Q: How does a small binder cover a surface where exposed aromatic rings and leucines lie among charged and polar groups? That is the problem at this site on a DUF2017 domain-containing protein from Acidimicrobiia.

The target sequence is: MALFGSRSNPVARRRSDGSFDLVLAPELRETIGALLGELDELVAEGPGDPSLRRLAPPAYLDDADKDAEYQLLAGDELRSSRQQAIAAVQGSLAKDRLSEDDLWAWLQSLNALRLVVGTRLGIDDDHHEHDPDAEGPDAGLWSIYDFATWLQYSVLKALGG

The starting minibinder, 63 residues long, is: MELKNKSRNGDEVTIDLDEFKEEMSIKQYRFELPHGEDYVSVIKVGNLLAVLTPYKRQKYILN

Structure prediction before any mutation:
């Protein structure tokens, strides 16, 4: 996917003072809000859902008790950081102007979303391509994955600009 | 060229930047480590590289 060549970034545009104009279309902002809201609800239900495995992967594959202790002791910081990033994105969707830290929260939140969706899709390390014309039961999940990927590219480009 | 990063349990992981020759690419690495596994997302746009784990983020400028 070509981002936008010589055209302006369709998601966010850097201003001279280091802040960013959020120019993403309102309906796409609504989609982001809905997707991250679902992610937040799924995470809040606790670590039992297999789709969440990549957000808090096992630290000790061969020792379930030791892993449970690790998740209890270290997992609160990870969950809090993720919740703060999602909250920052949700709070930013109605704004015209974002900070650099807001855009990093976008990258972090979208990464979490891609990890969850990727788990449901069965994507491994060497994933390169899917058939965008496929009409299987996973078509919606692939659309979400691609949307999140496009957003991450666009946000990173803005951060570098 | 290689970047080294650490998993959440302290194991060292290596990201091979030679795999990122295109202007835009994204890869997700699953590392099966002796004691667990970790996931690292690497996003490249032009000279910019973001390395995202569940725990931290890093930005690099490739020259």

A: It lays its strands across a mostly helical surface, where it has to bury hydrophobic side chains without leaving polar ones unpartnered. All structures and outcomes here are computed predictions, not laboratory measurements.

Q: Each swap is in the binder and is compared with the running best. What does Gln28Asp do to the starting design?

A: Predicted binding improves greatly, and this becomes the running best. On strand 3, glutamine rests against target Leu115, whereas aspartate forms a salt bridge with target Arg114. Pairing that positive charge plausibly explains the gain.

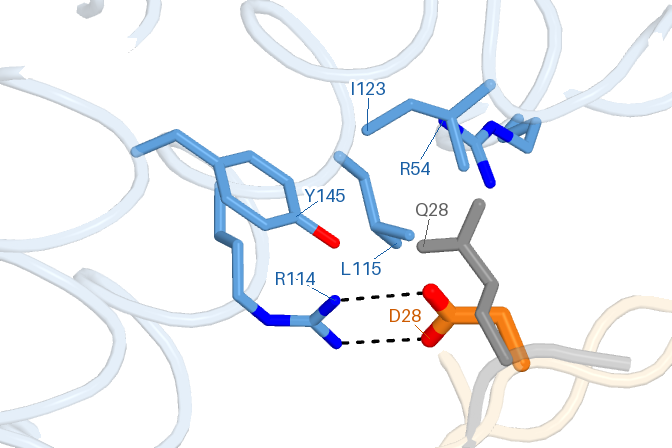
Gln28Asp near target Arg114 and Leu115, with the old side chain gray, the new one orange and target residues blue. Only one of the repeated predictions is pictured each time, with dashes for its possible hydrogen bonds; only those that persist from model to model count as bonds in the text.

Q: What about an acid elsewhere on that strand, Ser25Glu?

A: It ranks lower and is dropped. The backbone hydrogen bond from position 25 to target Tyr153 disappears and the binder shifts, meeting target Trp150 while binder Arg8 loses target Pro57 and Pro58. The glutamate finds no steady partner.

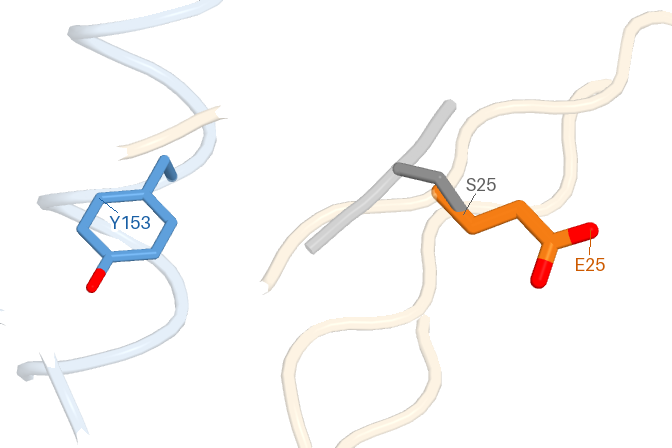
Ser25Glu beside target Tyr153.

Q: How does Ser41Thr fare on strand 4?

A: Predicted binding is essentially unchanged, so serine stays. Threonine preserves the hydroxyl and the hydrogen bonds to target Asn111 and Arg114; its added packing against Asn111 brings no clear benefit.

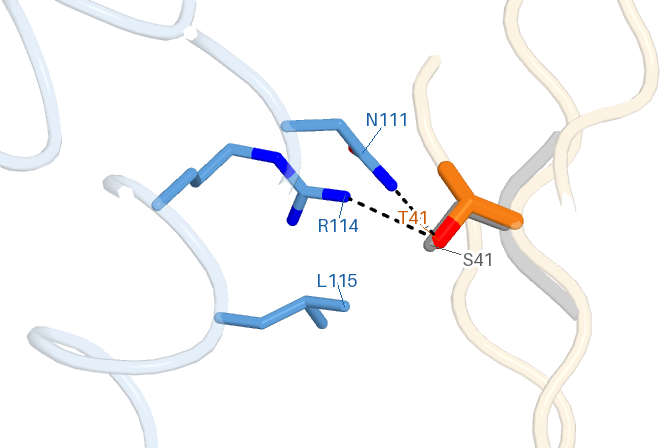
Ser41Thr with target Asn111, Arg114 and Leu115.

Q: And a round combining Ile26Leu/Glu37Gln/Tyr39Gly/Gln58Met?

A: It ranks far lower and is set aside, with no reliable placement on the target. In the running best, binder Ile26 lies against target Arg114 and Tyr153, Glu37 against target Pro58, and Tyr39 against target Arg54 and Pro57; binder Gln58 is peripheral. Glycine removes a ring and could loosen strand 4, but no single swap can be blamed.

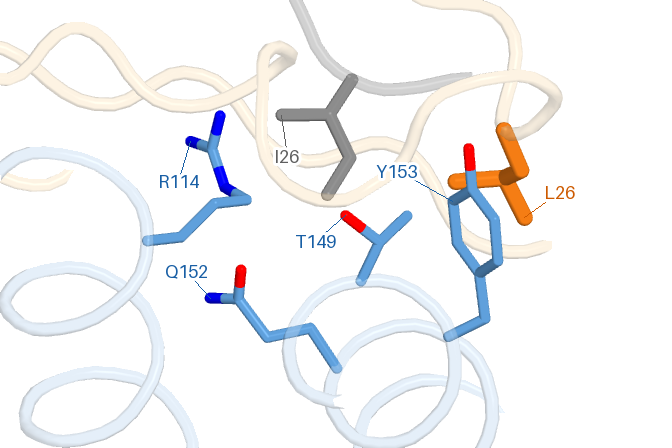
Ile26Leu laid onto the earlier pose, near target Arg114 and Tyr153.

Q: What happens with His35Lys, in a loop?

A: The ranking holds about level, and histidine is kept. Both residues make a backbone hydrogen bond to target Leu61, which needs no particular side chain. Lysine also leans on target Tyr60, to little apparent effect.

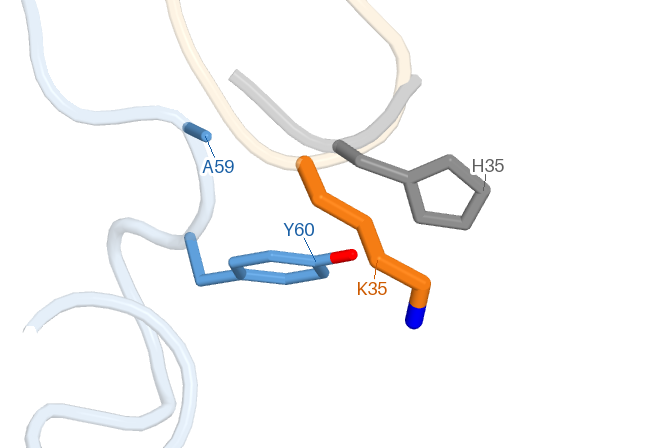
His35Lys beside target Ala59 and Tyr60.

Q: Where does Ser25His/Ser41Asn/Ile43Tyr/Leu49Trp land?

A: Far below the running best, so it is discarded. No dependable complex emerges. Beforehand, binder Ser25 and Ser41 supply hydrogen bonds, Ile43 nestles against target Gln152, Tyr153 and Leu156, and binder Leu49 only grazes the surface. All four replacements are larger, so crowding is possible, though their effects cannot be separated.

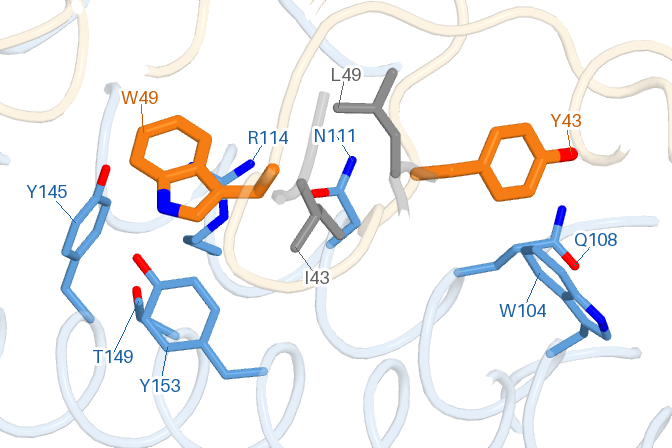
Ile43Tyr and Leu49Trp laid onto the earlier pose, with target Trp104, Asn111 and Tyr153.

Q: What does Tyr55Trp do?

A: It leaves predicted binding about the same and is not adopted. Either ring at this loop position lies against target Leu78, and the larger one gains no new partner.

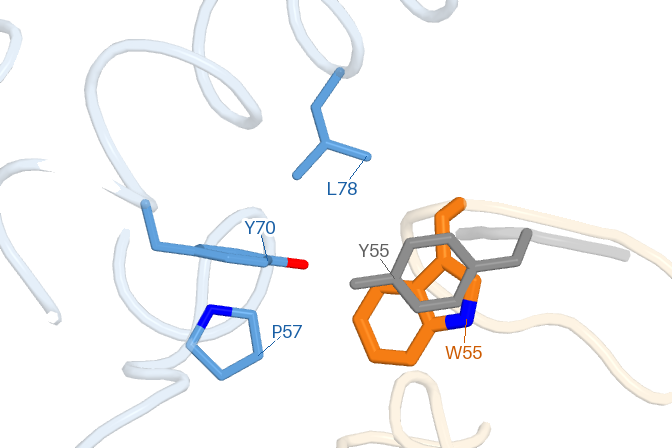
Tyr55Trp near target Pro57, Tyr70 and Leu78.

Q: And Ser25Leu/Pro54Val/Tyr55Ile/Arg57His?

A: This set is expected to reduce affinity sharply and is rejected. The binder's placement becomes uncertain. The swaps remove the ring beside target Leu78, a proline that may brace the loop, and an arginine that pairs with target Asp101 and covers target Trp104. Any of these, or the change at 25, could contribute.

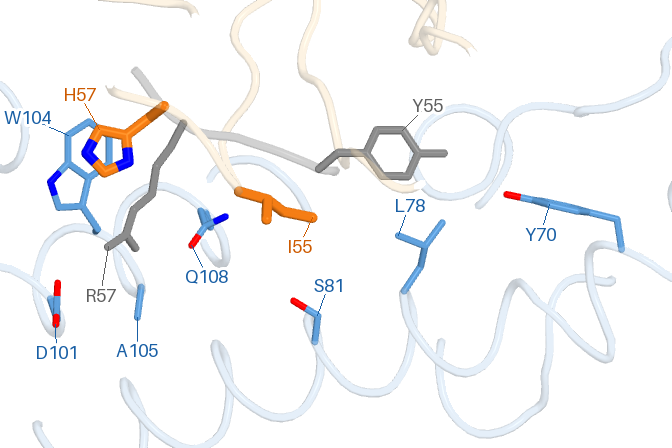
Tyr55Ile and Arg57His laid onto the earlier pose, with target Leu78, Asp101 and Trp104.

Q: How does Asp28Asn compare?

A: Predicted binding is greatly reduced, so aspartate stays. Asparagine has nearly the same shape but no charge; it loses the salt bridge to target Arg114 and contacts target Asp125 instead. With glutamine also ranking far below aspartate, charge looks more important here than shortness alone.

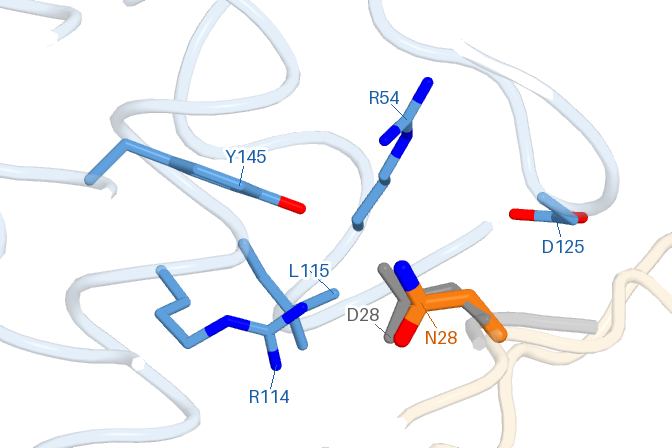
Asp28Asn with target Arg114, Leu115 and Asp125.

Q: What about Arg57Lys on strand 6?

A: It ranks about the same, and arginine remains. Lysine gives up the salt bridge to target Asp101 but still lies along target Trp104 and adds target Gln108. That particular bridge therefore seems dispensable.

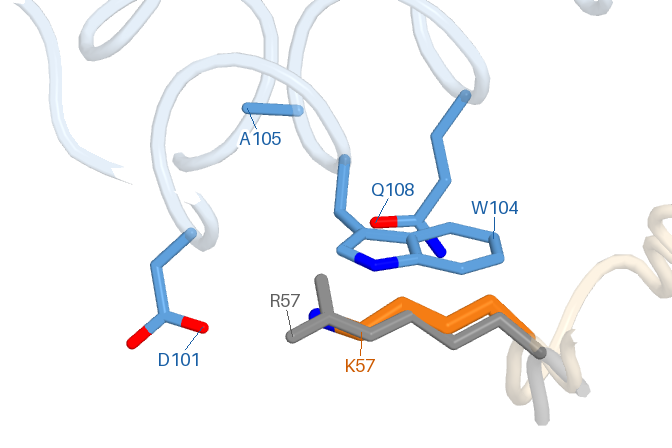
Arg57Lys among target Asp101, Trp104 and Gln108.

Q: What comes of Met24Arg/Glu37Ile/Ser41Thr/Leu48Val?

A: Predicted binding is improved, and all four enter the running best. Binder Ile37 keeps the backbone hydrogen bond to target Pro58 and adds contact with target Pro57, a nonpolar patch that may suit it better than glutamate. Binder Arg24 still meets target Tyr153, and Val48 still covers target Leu156 and Gly160. Threonine bonds to target Asn111 but was neutral alone, so the gain probably involves the other swaps or the combination.

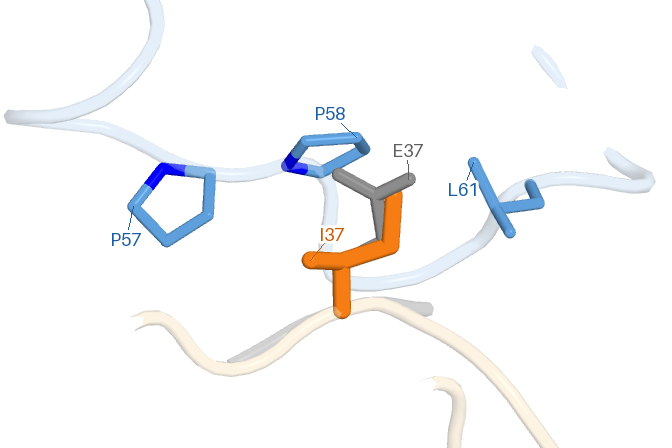
Glu37Ile beside target Pro57, Pro58 and Leu61.

Q: On that background, what does Ser25Lys do?

A: There is no clear change in rank, and serine is retained. Position 25 regains a backbone hydrogen bond to target Tyr153 that lapsed in the previous round, while binder His35 loses its bonds to target Tyr60 and Leu61. These changes may offset each other.

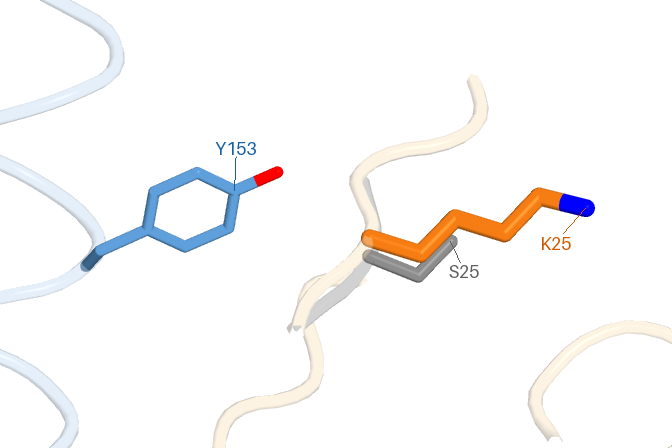
Ser25Lys beside target Tyr153.

Q: And Val13Tyr, on strand 2?

A: It ranks higher and becomes the running best. Neither residue touches the target steadily, so direct contacts do not explain this. Elsewhere, binder Pro54 and Tyr55 settle against target Leu78, while binder Arg8 lets go of target Pro57 and Pro58. The effect may be indirect.

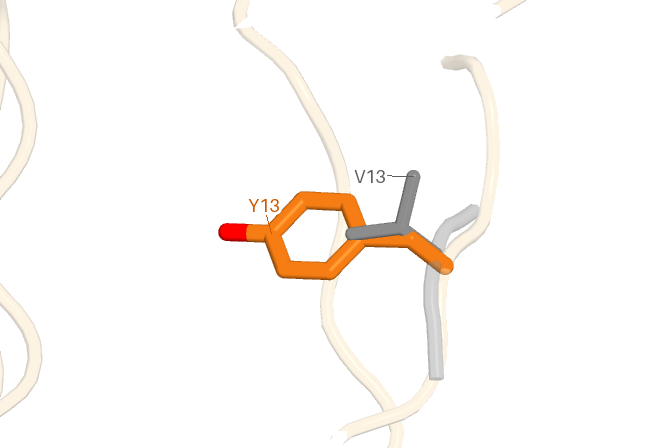
Val13Tyr, with no target residue close enough to draw.

Q: How does Ile26Ser/Tyr39Met/Thr41Ser/Tyr55Phe fare?

A: Predicted binding is reduced, and none of the swaps is kept. Binder Ser26 scarcely reaches target Arg114 and Tyr153, which isoleucine covered, and the backbone hydrogen bond there is gone. The other three positions retain their main partners. That makes position 26 a likely cause, although this round does not isolate it.

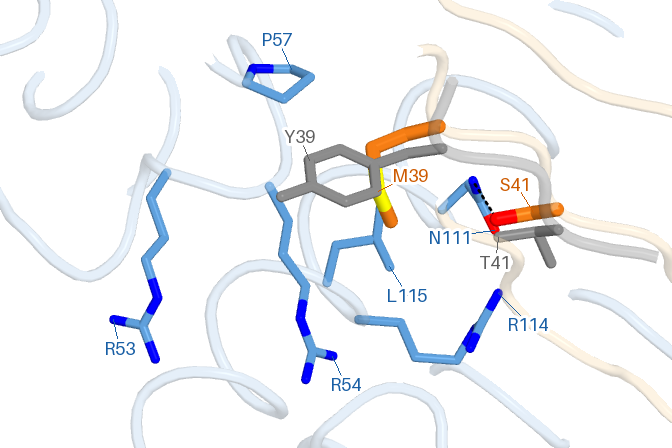
Tyr39Met and Thr41Ser with target Arg54, Pro57 and Asn111.

Q: What is the result of Ala50Glu, on strand 5?

A: It is expected to reduce affinity, so alanine stays. The methyl group fits against target Trp104 and Leu156. Glutamate also reaches target Leu107, but putting an unpaired charge among these hydrophobic residues probably costs more than the contact returns.

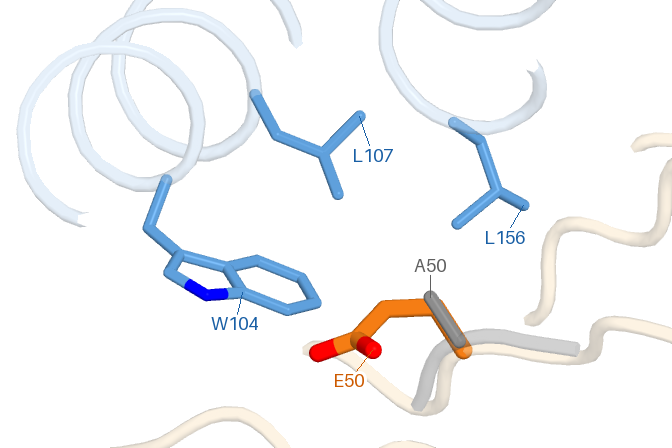
Ala50Glu among target Trp104, Leu107 and Leu156.

Q: And Arg57Pro?

A: The variant ranks lower and is dropped. Proline loses both target Asp101 and Trp104, and binder Leu52 also slips off that tryptophan. Since lysine managed without the salt bridge, lost packing or a distorted strand is the likelier reason.

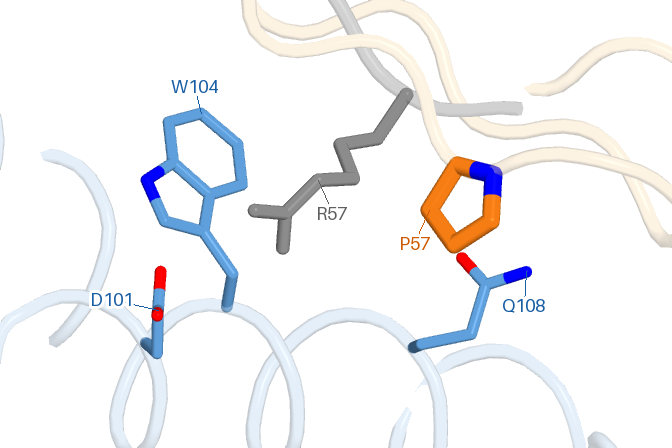
Arg57Pro near target Asp101, Trp104 and Gln108.

Q: What happens with Leu52Tyr?

A: Predicted binding falls steeply, and leucine is kept. Both residues reach from strand 5 to target Trp104, Leu107 and Asn111, so the partners alone do not explain the drop. The longer, rigid ring and its hydroxyl may fit this space poorly.

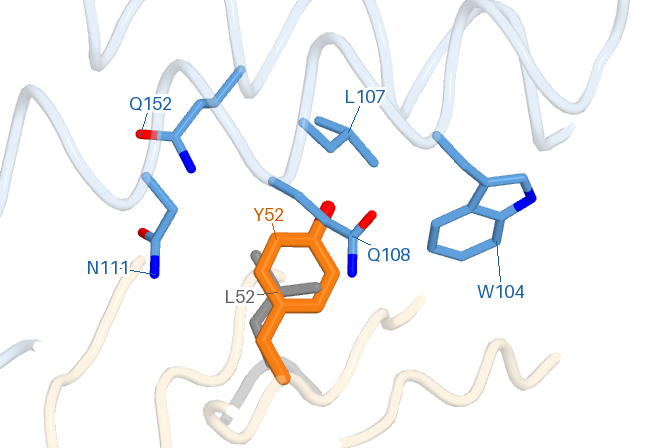
Leu52Tyr with target Trp104, Leu107 and Asn111.

Q: Where does Ile26Asp/Asp28Ile/Ile37Leu/Lys44Ile rank?

A: Lower, leaving the running best in place. Binder Asp26 takes over the salt bridge to target Arg114 and hydrogen-bonds to target Tyr153, while binder Ile28 rests on target Leu115. Binder Leu37 stays by the target's prolines, and position 44 remains marginal. The acid and the hydrophobe may not be interchangeable, but the accompanying swaps leave that uncertain.

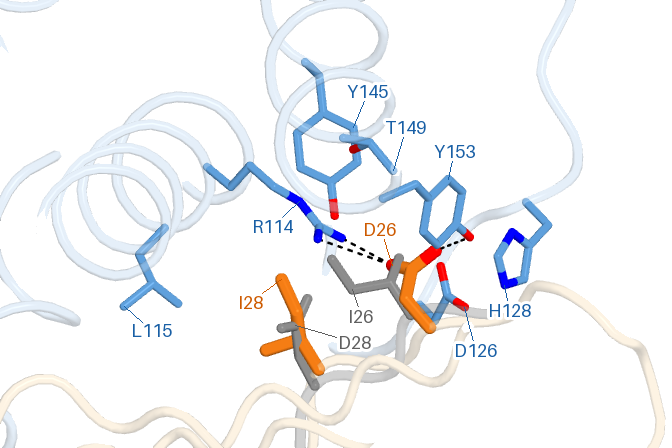
Ile26Asp and Asp28Ile with target Arg114, Leu115 and Tyr153.

Q: What does Tyr39Phe do?

A: Predicted binding is about unchanged, and tyrosine remains. Phenylalanine keeps the ring against target Arg54 and Pro57 and also touches target Ala56, suggesting that the hydroxyl contributes little.

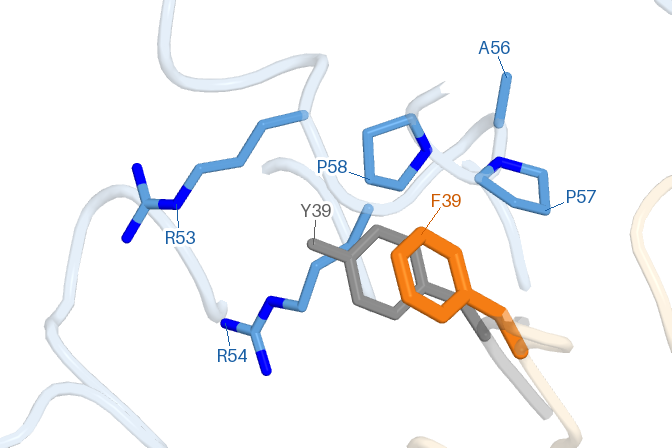
Tyr39Phe near target Arg54, Ala56 and Pro57.

Q: Which design ranks best overall?

A: The one carrying Val13Tyr/Met24Arg/Gln28Asp/Glu37Ile/Ser41Thr/Leu48Val. It ranks far above the start, and its interface is predicted with confidence.

Its sequence is: MELKNKSRNGDEYTIDLDEFKEERSIKDYRFELPHGIDYVTVIKVGNVLAVLTPYKRQKYILN

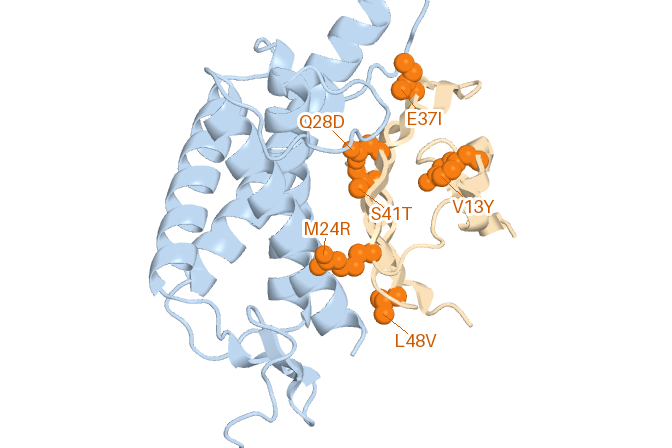
The final complex, with the target pale blue, the binder pale orange and side chains that differ from the start as orange spheres.

Q: So what does this target want from a binder?

A: The predictions most clearly favor aspartate at binder position 28, paired with target Arg114. They also favor modestly sized hydrophobic side chains across the helices: binder Ile26, Ile43 and Val45 around target Tyr153, and binder Val48, Ala50 and Leu52 over the patch containing target Trp104 and Leu156. Of these, only 50 and 52 are varied singly.

Around that core, serine or threonine at 41 serves target Asn111, and arginine or lysine at 57 covers target Trp104. Positions 39 and 55 each accept more than one aromatic ring. Isoleucine at 37 is favored as part of a group, and tyrosine at 13 for reasons that remain unclear.

The predictions disfavor a neutral amide at 28, glutamate at 25 or 50, tyrosine at 52 and proline at 57. Extra contacts alone promise little; each side chain's charge and shape need to suit the part of the target it faces.